Designing a nanobody against a DUF1488 domain-containing protein

The target was a DUF1488 domain-containing protein from Betaproteobacteria.

Target sequence: MTIAFPSVEAWDANRGVVAFPADDNGKRVHCAISWEALQDNFDGNDVAPLDCFRANRGAIEAKAESFIRHGRSEPDGSILIRSQDGP

Starting nanobody, numbered sequentially along the chain: EVQLAESGGGLVEPGGSLRLSCAASGRIDGINLMGWGRQAPGKQRELVATITKRGATSYVDSVKGRFTISRDNAKNTVYLQMNSLKPEDTAVYYCNAFFRESGGHSSVSWGQGTQVTVSS

The two are predicted to dock like this:
Amino acid sequence: MTIAFPSVEAWDANRGVVAFPADDNGKRVHCAISWEALQDNFDGNDVAPLDCFRANRGAIEAKAESFIRHGRSEPDGSILIRSQDGP
Amino acid sequence: EVQLAESGGGLVEPGGSLRLSCAASGRIDGINLMGWGRQAPGKQRELVATITKRGATSYVDSVKGRFTISRDNAKNTVYLQMNSLKPEDTAVYYCNAFFRESGGHSSVSWGQGTQVTVSS
């Protein structure tokens, strides 16, 4: 069982998230972490969202991986990490 | 509610420069992130640059070294200095501002956009 995270990320200002992909055994999964979660859980209050994501990439990707493995997806199959999901 | 007023767009030759301004007014005390996006014809809106209240900046790779975002907190204004402009920078440039509302979630406000055209 292989989940991989390409080193690609983008700020989606319309949704207020950093978007990043995962590949779950070759199937693309669209992941995101909210600006609120970055601020609340990853020391993001005075850091640009992309820089905060990059500084915490390992932890954020590990959380997204956990959501994928436990089937904690949004109705459309995407992964969204919110402030209430903790660090 | 926050209002954003953009200015500074126009027509410029390749290699030229423009400076965009975005003044925020209204309920501005909660703004914690401002930035610029752009949308070229037939393309999705993309990030250009962001700046935090304390001045930390981030840029999309395609503009690094050419564009500089700055902020005057006393005037609640952000600027985008665009140097070494290329035809591929042609787009409508949108200012945005993020603020944290009661209840803990963020809201975004967008300006109406200003056209930048780089034409040889």

All structures and binding effects described here came from computation rather than measurement.

Trial 1 introduced I28T into the nanobody's CDR1 and was predicted to be neutral, so the starting sequence remained the working design. A hydrophobic side chain became smaller and more polar, but neither version could be placed reliably on the target, leaving no contacts to compare.

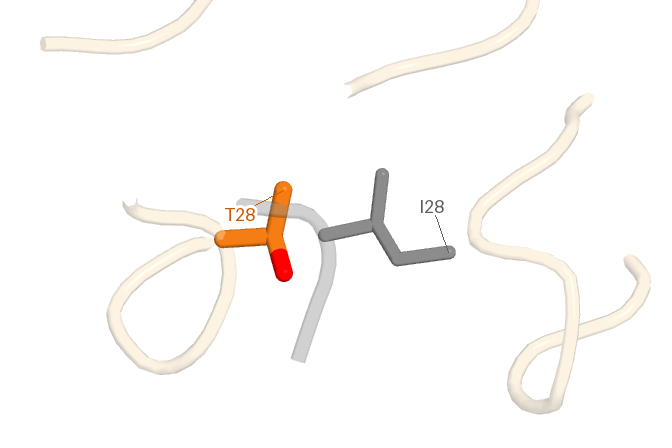
I28T is shown with the old side chain in gray and the new one in orange; target residues, blue in close-ups, are too distant to appear. The close-ups each come from a single predicted structure, whose polar contacts are dashed; the description keeps to bonds found in a majority of the models.

Trial 2 combined R100E/V108A in CDR3 and underperformed in silico. The pair reversed a positive charge and trimmed a hydrophobic side chain. Without a dependable model of the complex, the loss could not be traced to either change.

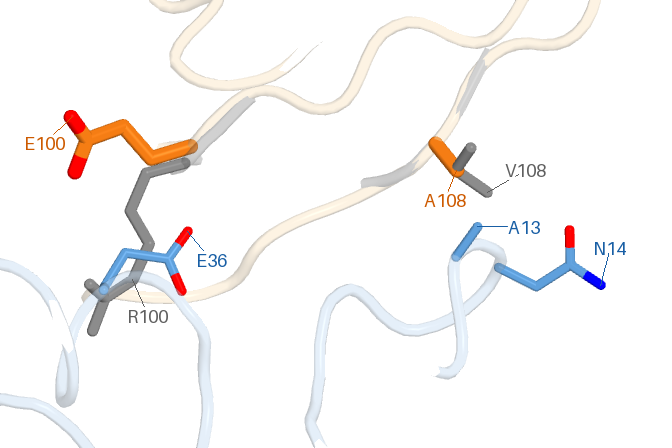
R100E/V108A is shown with target A13, N14 and E36, with the old binder laid onto the new pose.

In trial 3, L33A/A56S/R100L was predicted to be deleterious. It shortened a CDR1 side chain, added a hydroxyl in CDR2 and removed a CDR3 charge. The binding geometry stayed uncertain, and the three effects could not be separated.

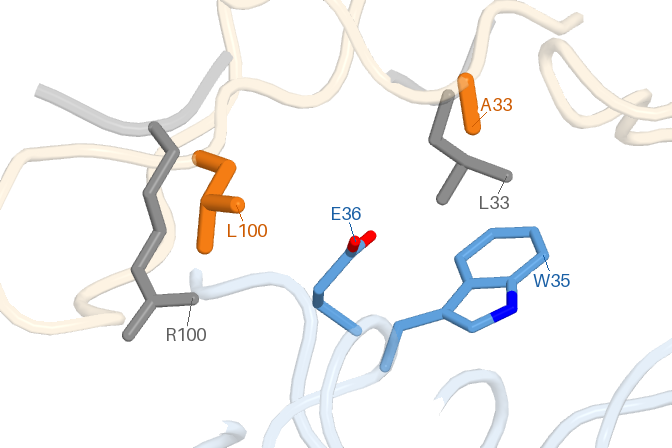
L33A and R100L are shown with target W35 and E36, with the old binder laid onto the new pose.

Trial 4 tested L33I alone, which underperformed in silico. Isoleucine matches leucine in size and is similarly hydrophobic, but it branches closer to the backbone. This suggested that shape mattered at position 33, although no trustworthy contacts were available to confirm it.

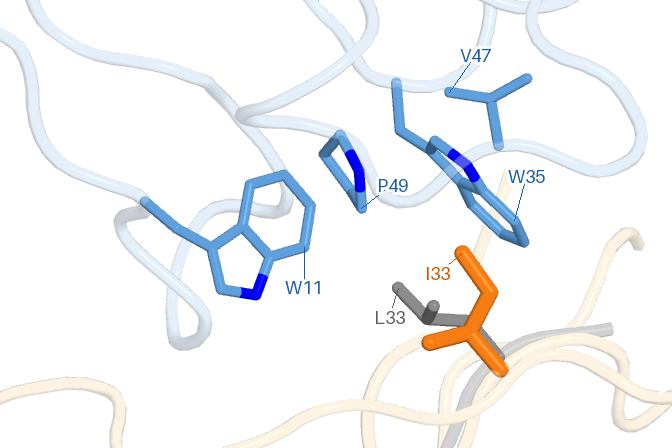
L33I is shown with target W11, W35, V47 and P49.

R100P/S106E, in trial 5, was predicted to be deleterious. Proline restricts the backbone, and together the mutations made CDR3 more negative. Either effect might have hurt, but the complex was too poorly defined to tell.

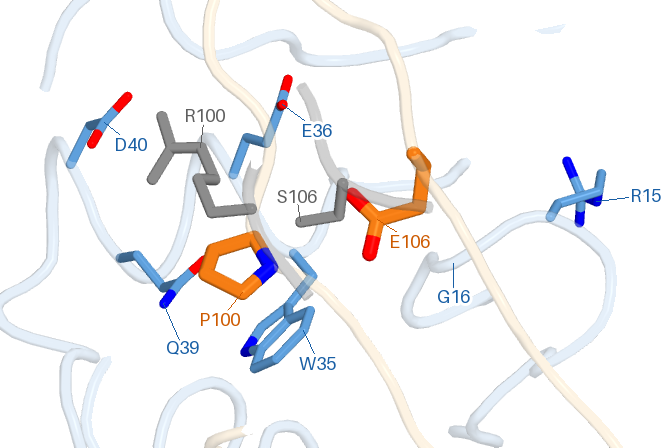
R100P/S106E is shown with target residues including W35, E36, Q39 and D40.

Trial 6 paired A56G/H105K and came out neutral in silico, leaving the working design unchanged. Removing a methyl group in CDR2 and placing a lysine in CDR3 did nothing to settle where the nanobody sat.

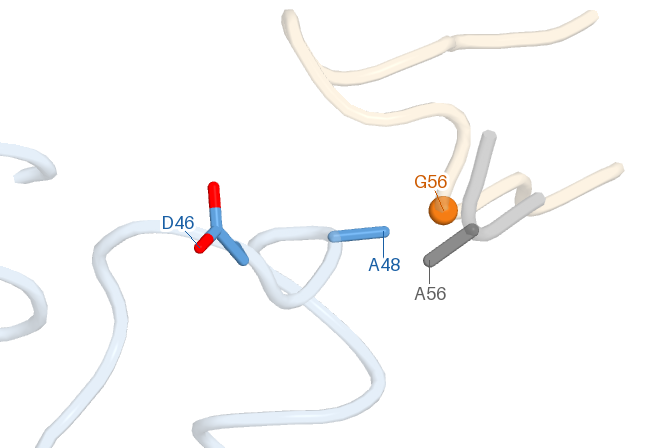
A56G is shown with target D46 and A48.

With T57I/R100I, trial 7 underperformed in silico. Polar side chains in CDR2 and CDR3 became hydrophobic, again without a reliable placement. Every replacement of R100 had now accompanied a loss, which suggested that the arginine was useful, though it had never been changed alone.

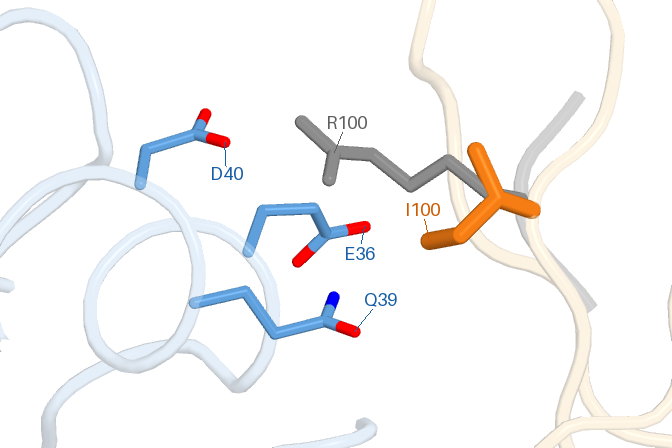
R100I is shown with target E36, Q39 and D40.

Trial 8 made the single CDR3 mutation H105N, which was predicted to be neutral and was not kept. No contacts could be assigned, but together with trial 6 the result implied that position 105 tolerated different polar side chains.

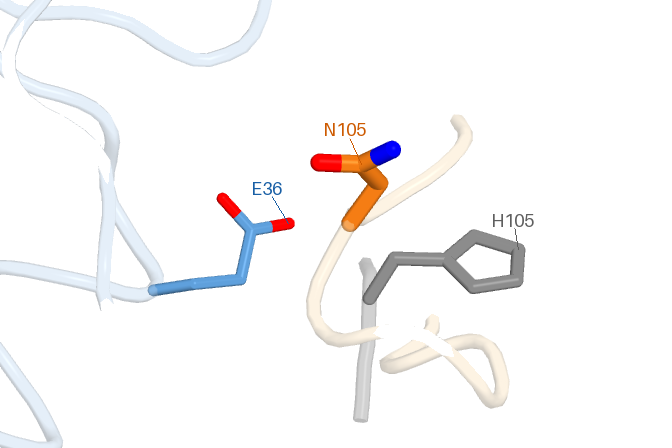
H105N is shown with target E36.

In trial 9, L33Y was predicted to be deleterious. The modelled complex remained ambiguous. Since both a bulky aromatic ring and a differently branched isomer had fared worse, leucine's particular size and shape appeared to suit this CDR1 position.

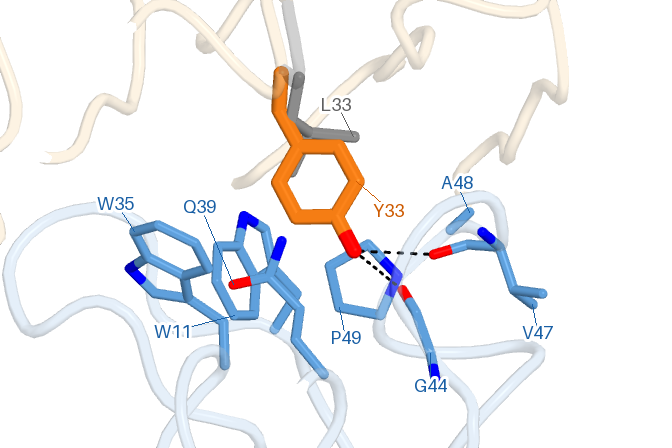
L33Y is shown with target residues including W11, W35, Q39 and P49.

Trial 10 brought together N32Y/L33P/F98L and underperformed in silico. CDR1 gained a ring and a rigid proline, while CDR3 lost a ring. The loss fitted the earlier sensitivity of L33, but with three mutations and no credible geometry, its cause stayed open.

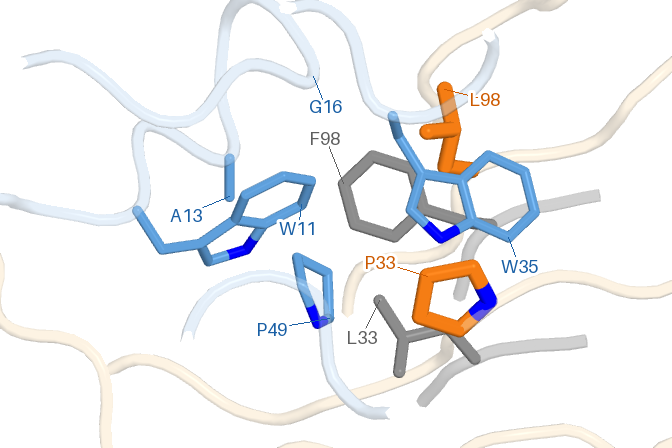
L33P and F98L are shown with target W11, A13, G16, W35 and P49.

L33I/G104I, in trial 11, was predicted to be deleterious. L33I had already underperformed alone, and replacing a flexible CDR3 glycine with isoleucine neither rescued it nor produced a well-defined complex.

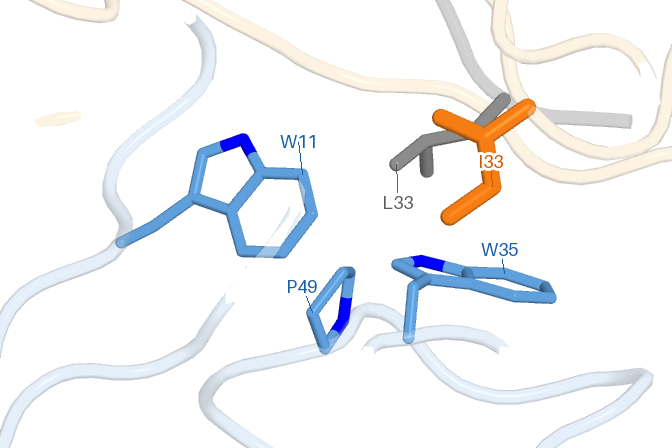
L33I is shown with target W11, W35 and P49.

Trial 12 tested N32M, which underperformed in silico. A short polar amide in CDR1 gave way to a longer, hydrophobic side chain. There were no dependable contacts to explain the result.

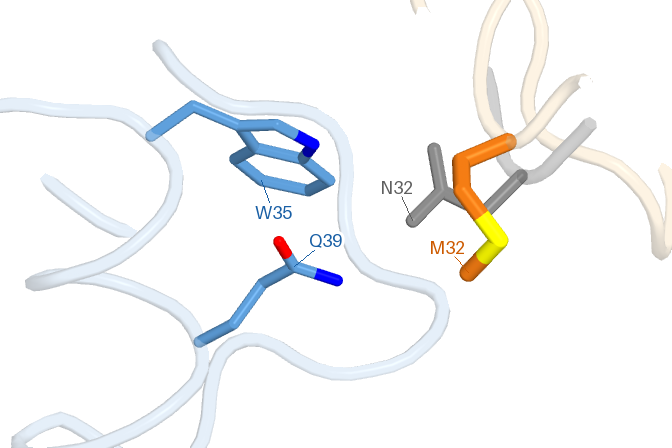
N32M is shown with target W35 and Q39.

Trial 13 tested N32D, which outperformed the starting sequence in silico and became the working design. The nanobody now took up a credible position on the target, with its D32 resting against target W35. Aspartate keeps roughly the size of asparagine while adding a negative charge. Given the losses with methionine and with the tyrosine-containing triple mutant, a short polar side chain seemed to suit this position, although packing alone did not explain why the charge helped.

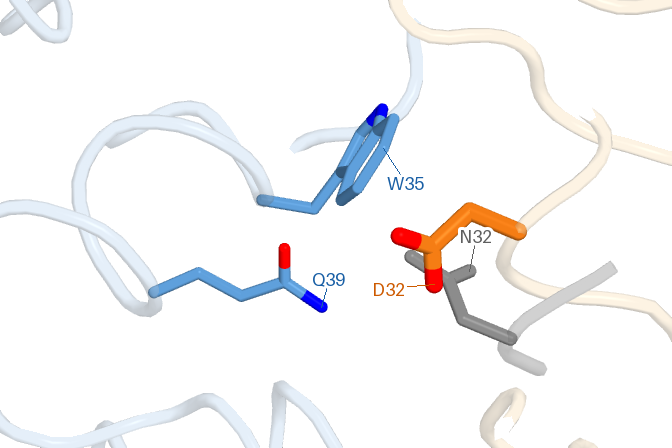
N32D is shown with target W35 and Q39.

In trial 14, T50I/F98Y was predicted to be strongly beneficial, and both mutations were carried forward. In CDR2, T50 had only grazed target W11 and P49, whereas I50 packed against W11, offering a larger nonpolar surface to the indole ring. In CDR3, F98 had already lain against target W11, A13, G16 and W35. Y98 preserved those contacts and added a hydrogen bond to the backbone of target A13, as tyrosine's extra hydroxyl allows.

Elsewhere, binder L33 lost its contact with target P49. The closer packing and the new hydrogen bond plausibly outweighed that loss, but the large gain could not be divided between the two mutations.

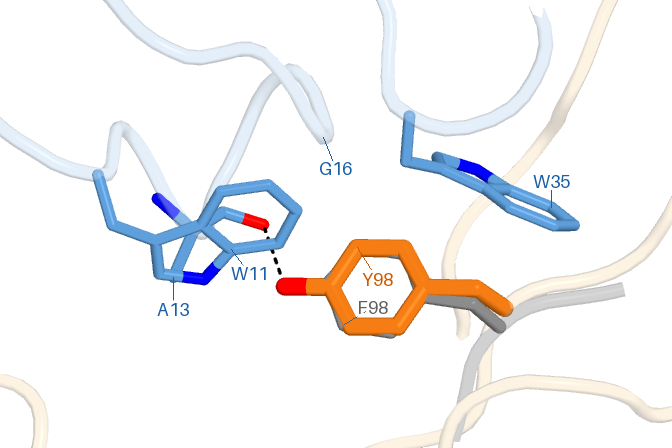
F98Y is shown with target W11, A13, G16 and W35.

Trial 15 introduced D29S/T57A/S58V, which outperformed the working design in silico and replaced it. In CDR2, S58 had merely brushed target A48, while V58 packed against A48, L50 and D51. Binder L33 also regained its contact with target P49. Position 57 stayed at the fringe of target A48 and D51, and position 29 in CDR1 made no persistent contact before or after. Valine's branched, nonpolar side chain was therefore the most visible explanation, though no trial isolated it.

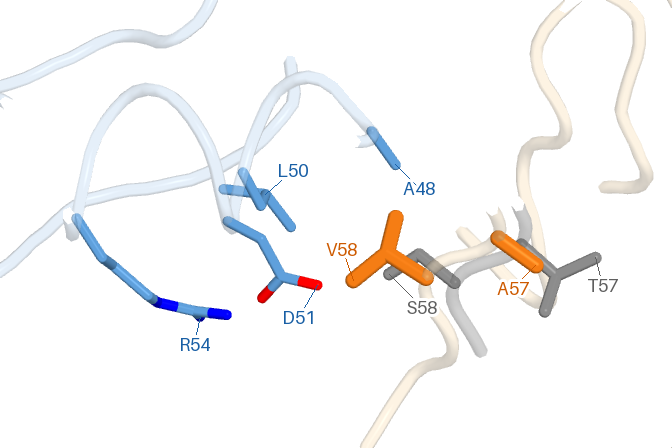
T57A and S58V are shown with target A48, L50, D51 and R54.

Trial 16 introduced G30S/F99A/H105R, which was predicted to be deleterious and was discarded. Position 30 in CDR1 had no lasting contact in either form. In CDR3, F99 had lightly touched target W35 and E36, whereas A99 grazed only W35, and R105 lost the faint contact that H105 had made with target E36.

Contacts also shifted at unmutated positions. Binder D32 lost a hydrogen bond to target Q39, L33 lost its packing against target W11, and A56 its packing against target D46. In exchange, binder I50 and T52 gained contacts with target P49 and V47, respectively, and R100 formed a hydrogen bond to the backbone of target E36. The mutations may thus have acted indirectly, by changing how the loops sat on the target.

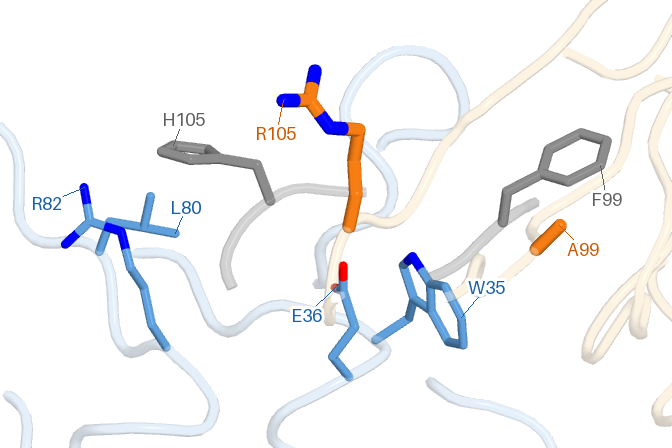
F99A and H105R are shown with target W35, E36, L80 and R82.

The best design overall came from trial 15 and carried D29S/N32D/T50I/T57A/S58V/F98Y. It far outperformed the starting nanobody in silico, and its interface was predicted with confidence.

Final sequence: EVQLAESGGGLVEPGGSLRLSCAASGRISGIDLMGWGRQAPGKQRELVAIITKRGAAVYVDSVKGRFTISRDNAKNTVYLQMNSLKPEDTAVYYCNAYFRESGGHSSVSWGQGTQVTVSS

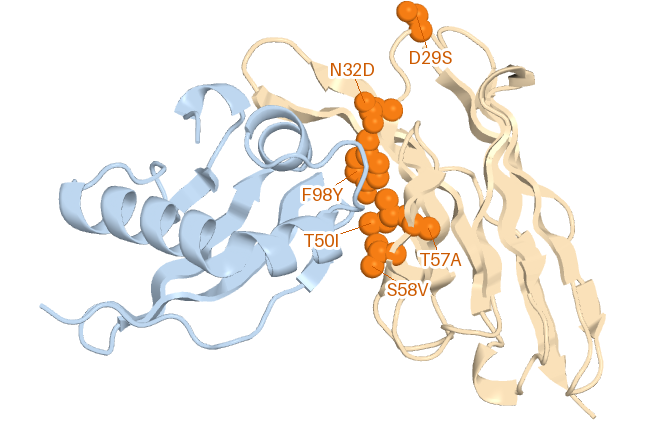
The whole final complex is shown with the target in pale blue, the binder in pale orange and the side chains that differ from the start as orange spheres.

Taken together, the predictions favored a binder that covered target W11 and W35 with well-fitted hydrophobic side chains. Binder L33 and Y98 contacted both tryptophans, while I50 and framework L47 added packing on W11. Tyrosine at 98 supplied both a ring and hydrogen bonds, to target W11 and the A13 backbone. A small hydrophobic residue at 58 extended the interface to target A48, L50 and D51, and binder A56 met target D46 and V47. Binder V108 and framework W110 engaged the target loop containing A13 and N14.

Around this core, the models favored complementary polar groups. A short, acidic side chain at binder position 32 lay against target W35 and hydrogen-bonded to Q39. Binder R54 and R100 formed salt bridges with target D46 and D40, respectively, and binder S106 made a backbone hydrogen bond to target E36. Positions 28 and 105 appeared tolerant but offered no gain. The predictions argued against changing the leucine at 33 or placing a long hydrophobic residue at 32 and, less firmly because those mutations came only in combinations, against giving up R100.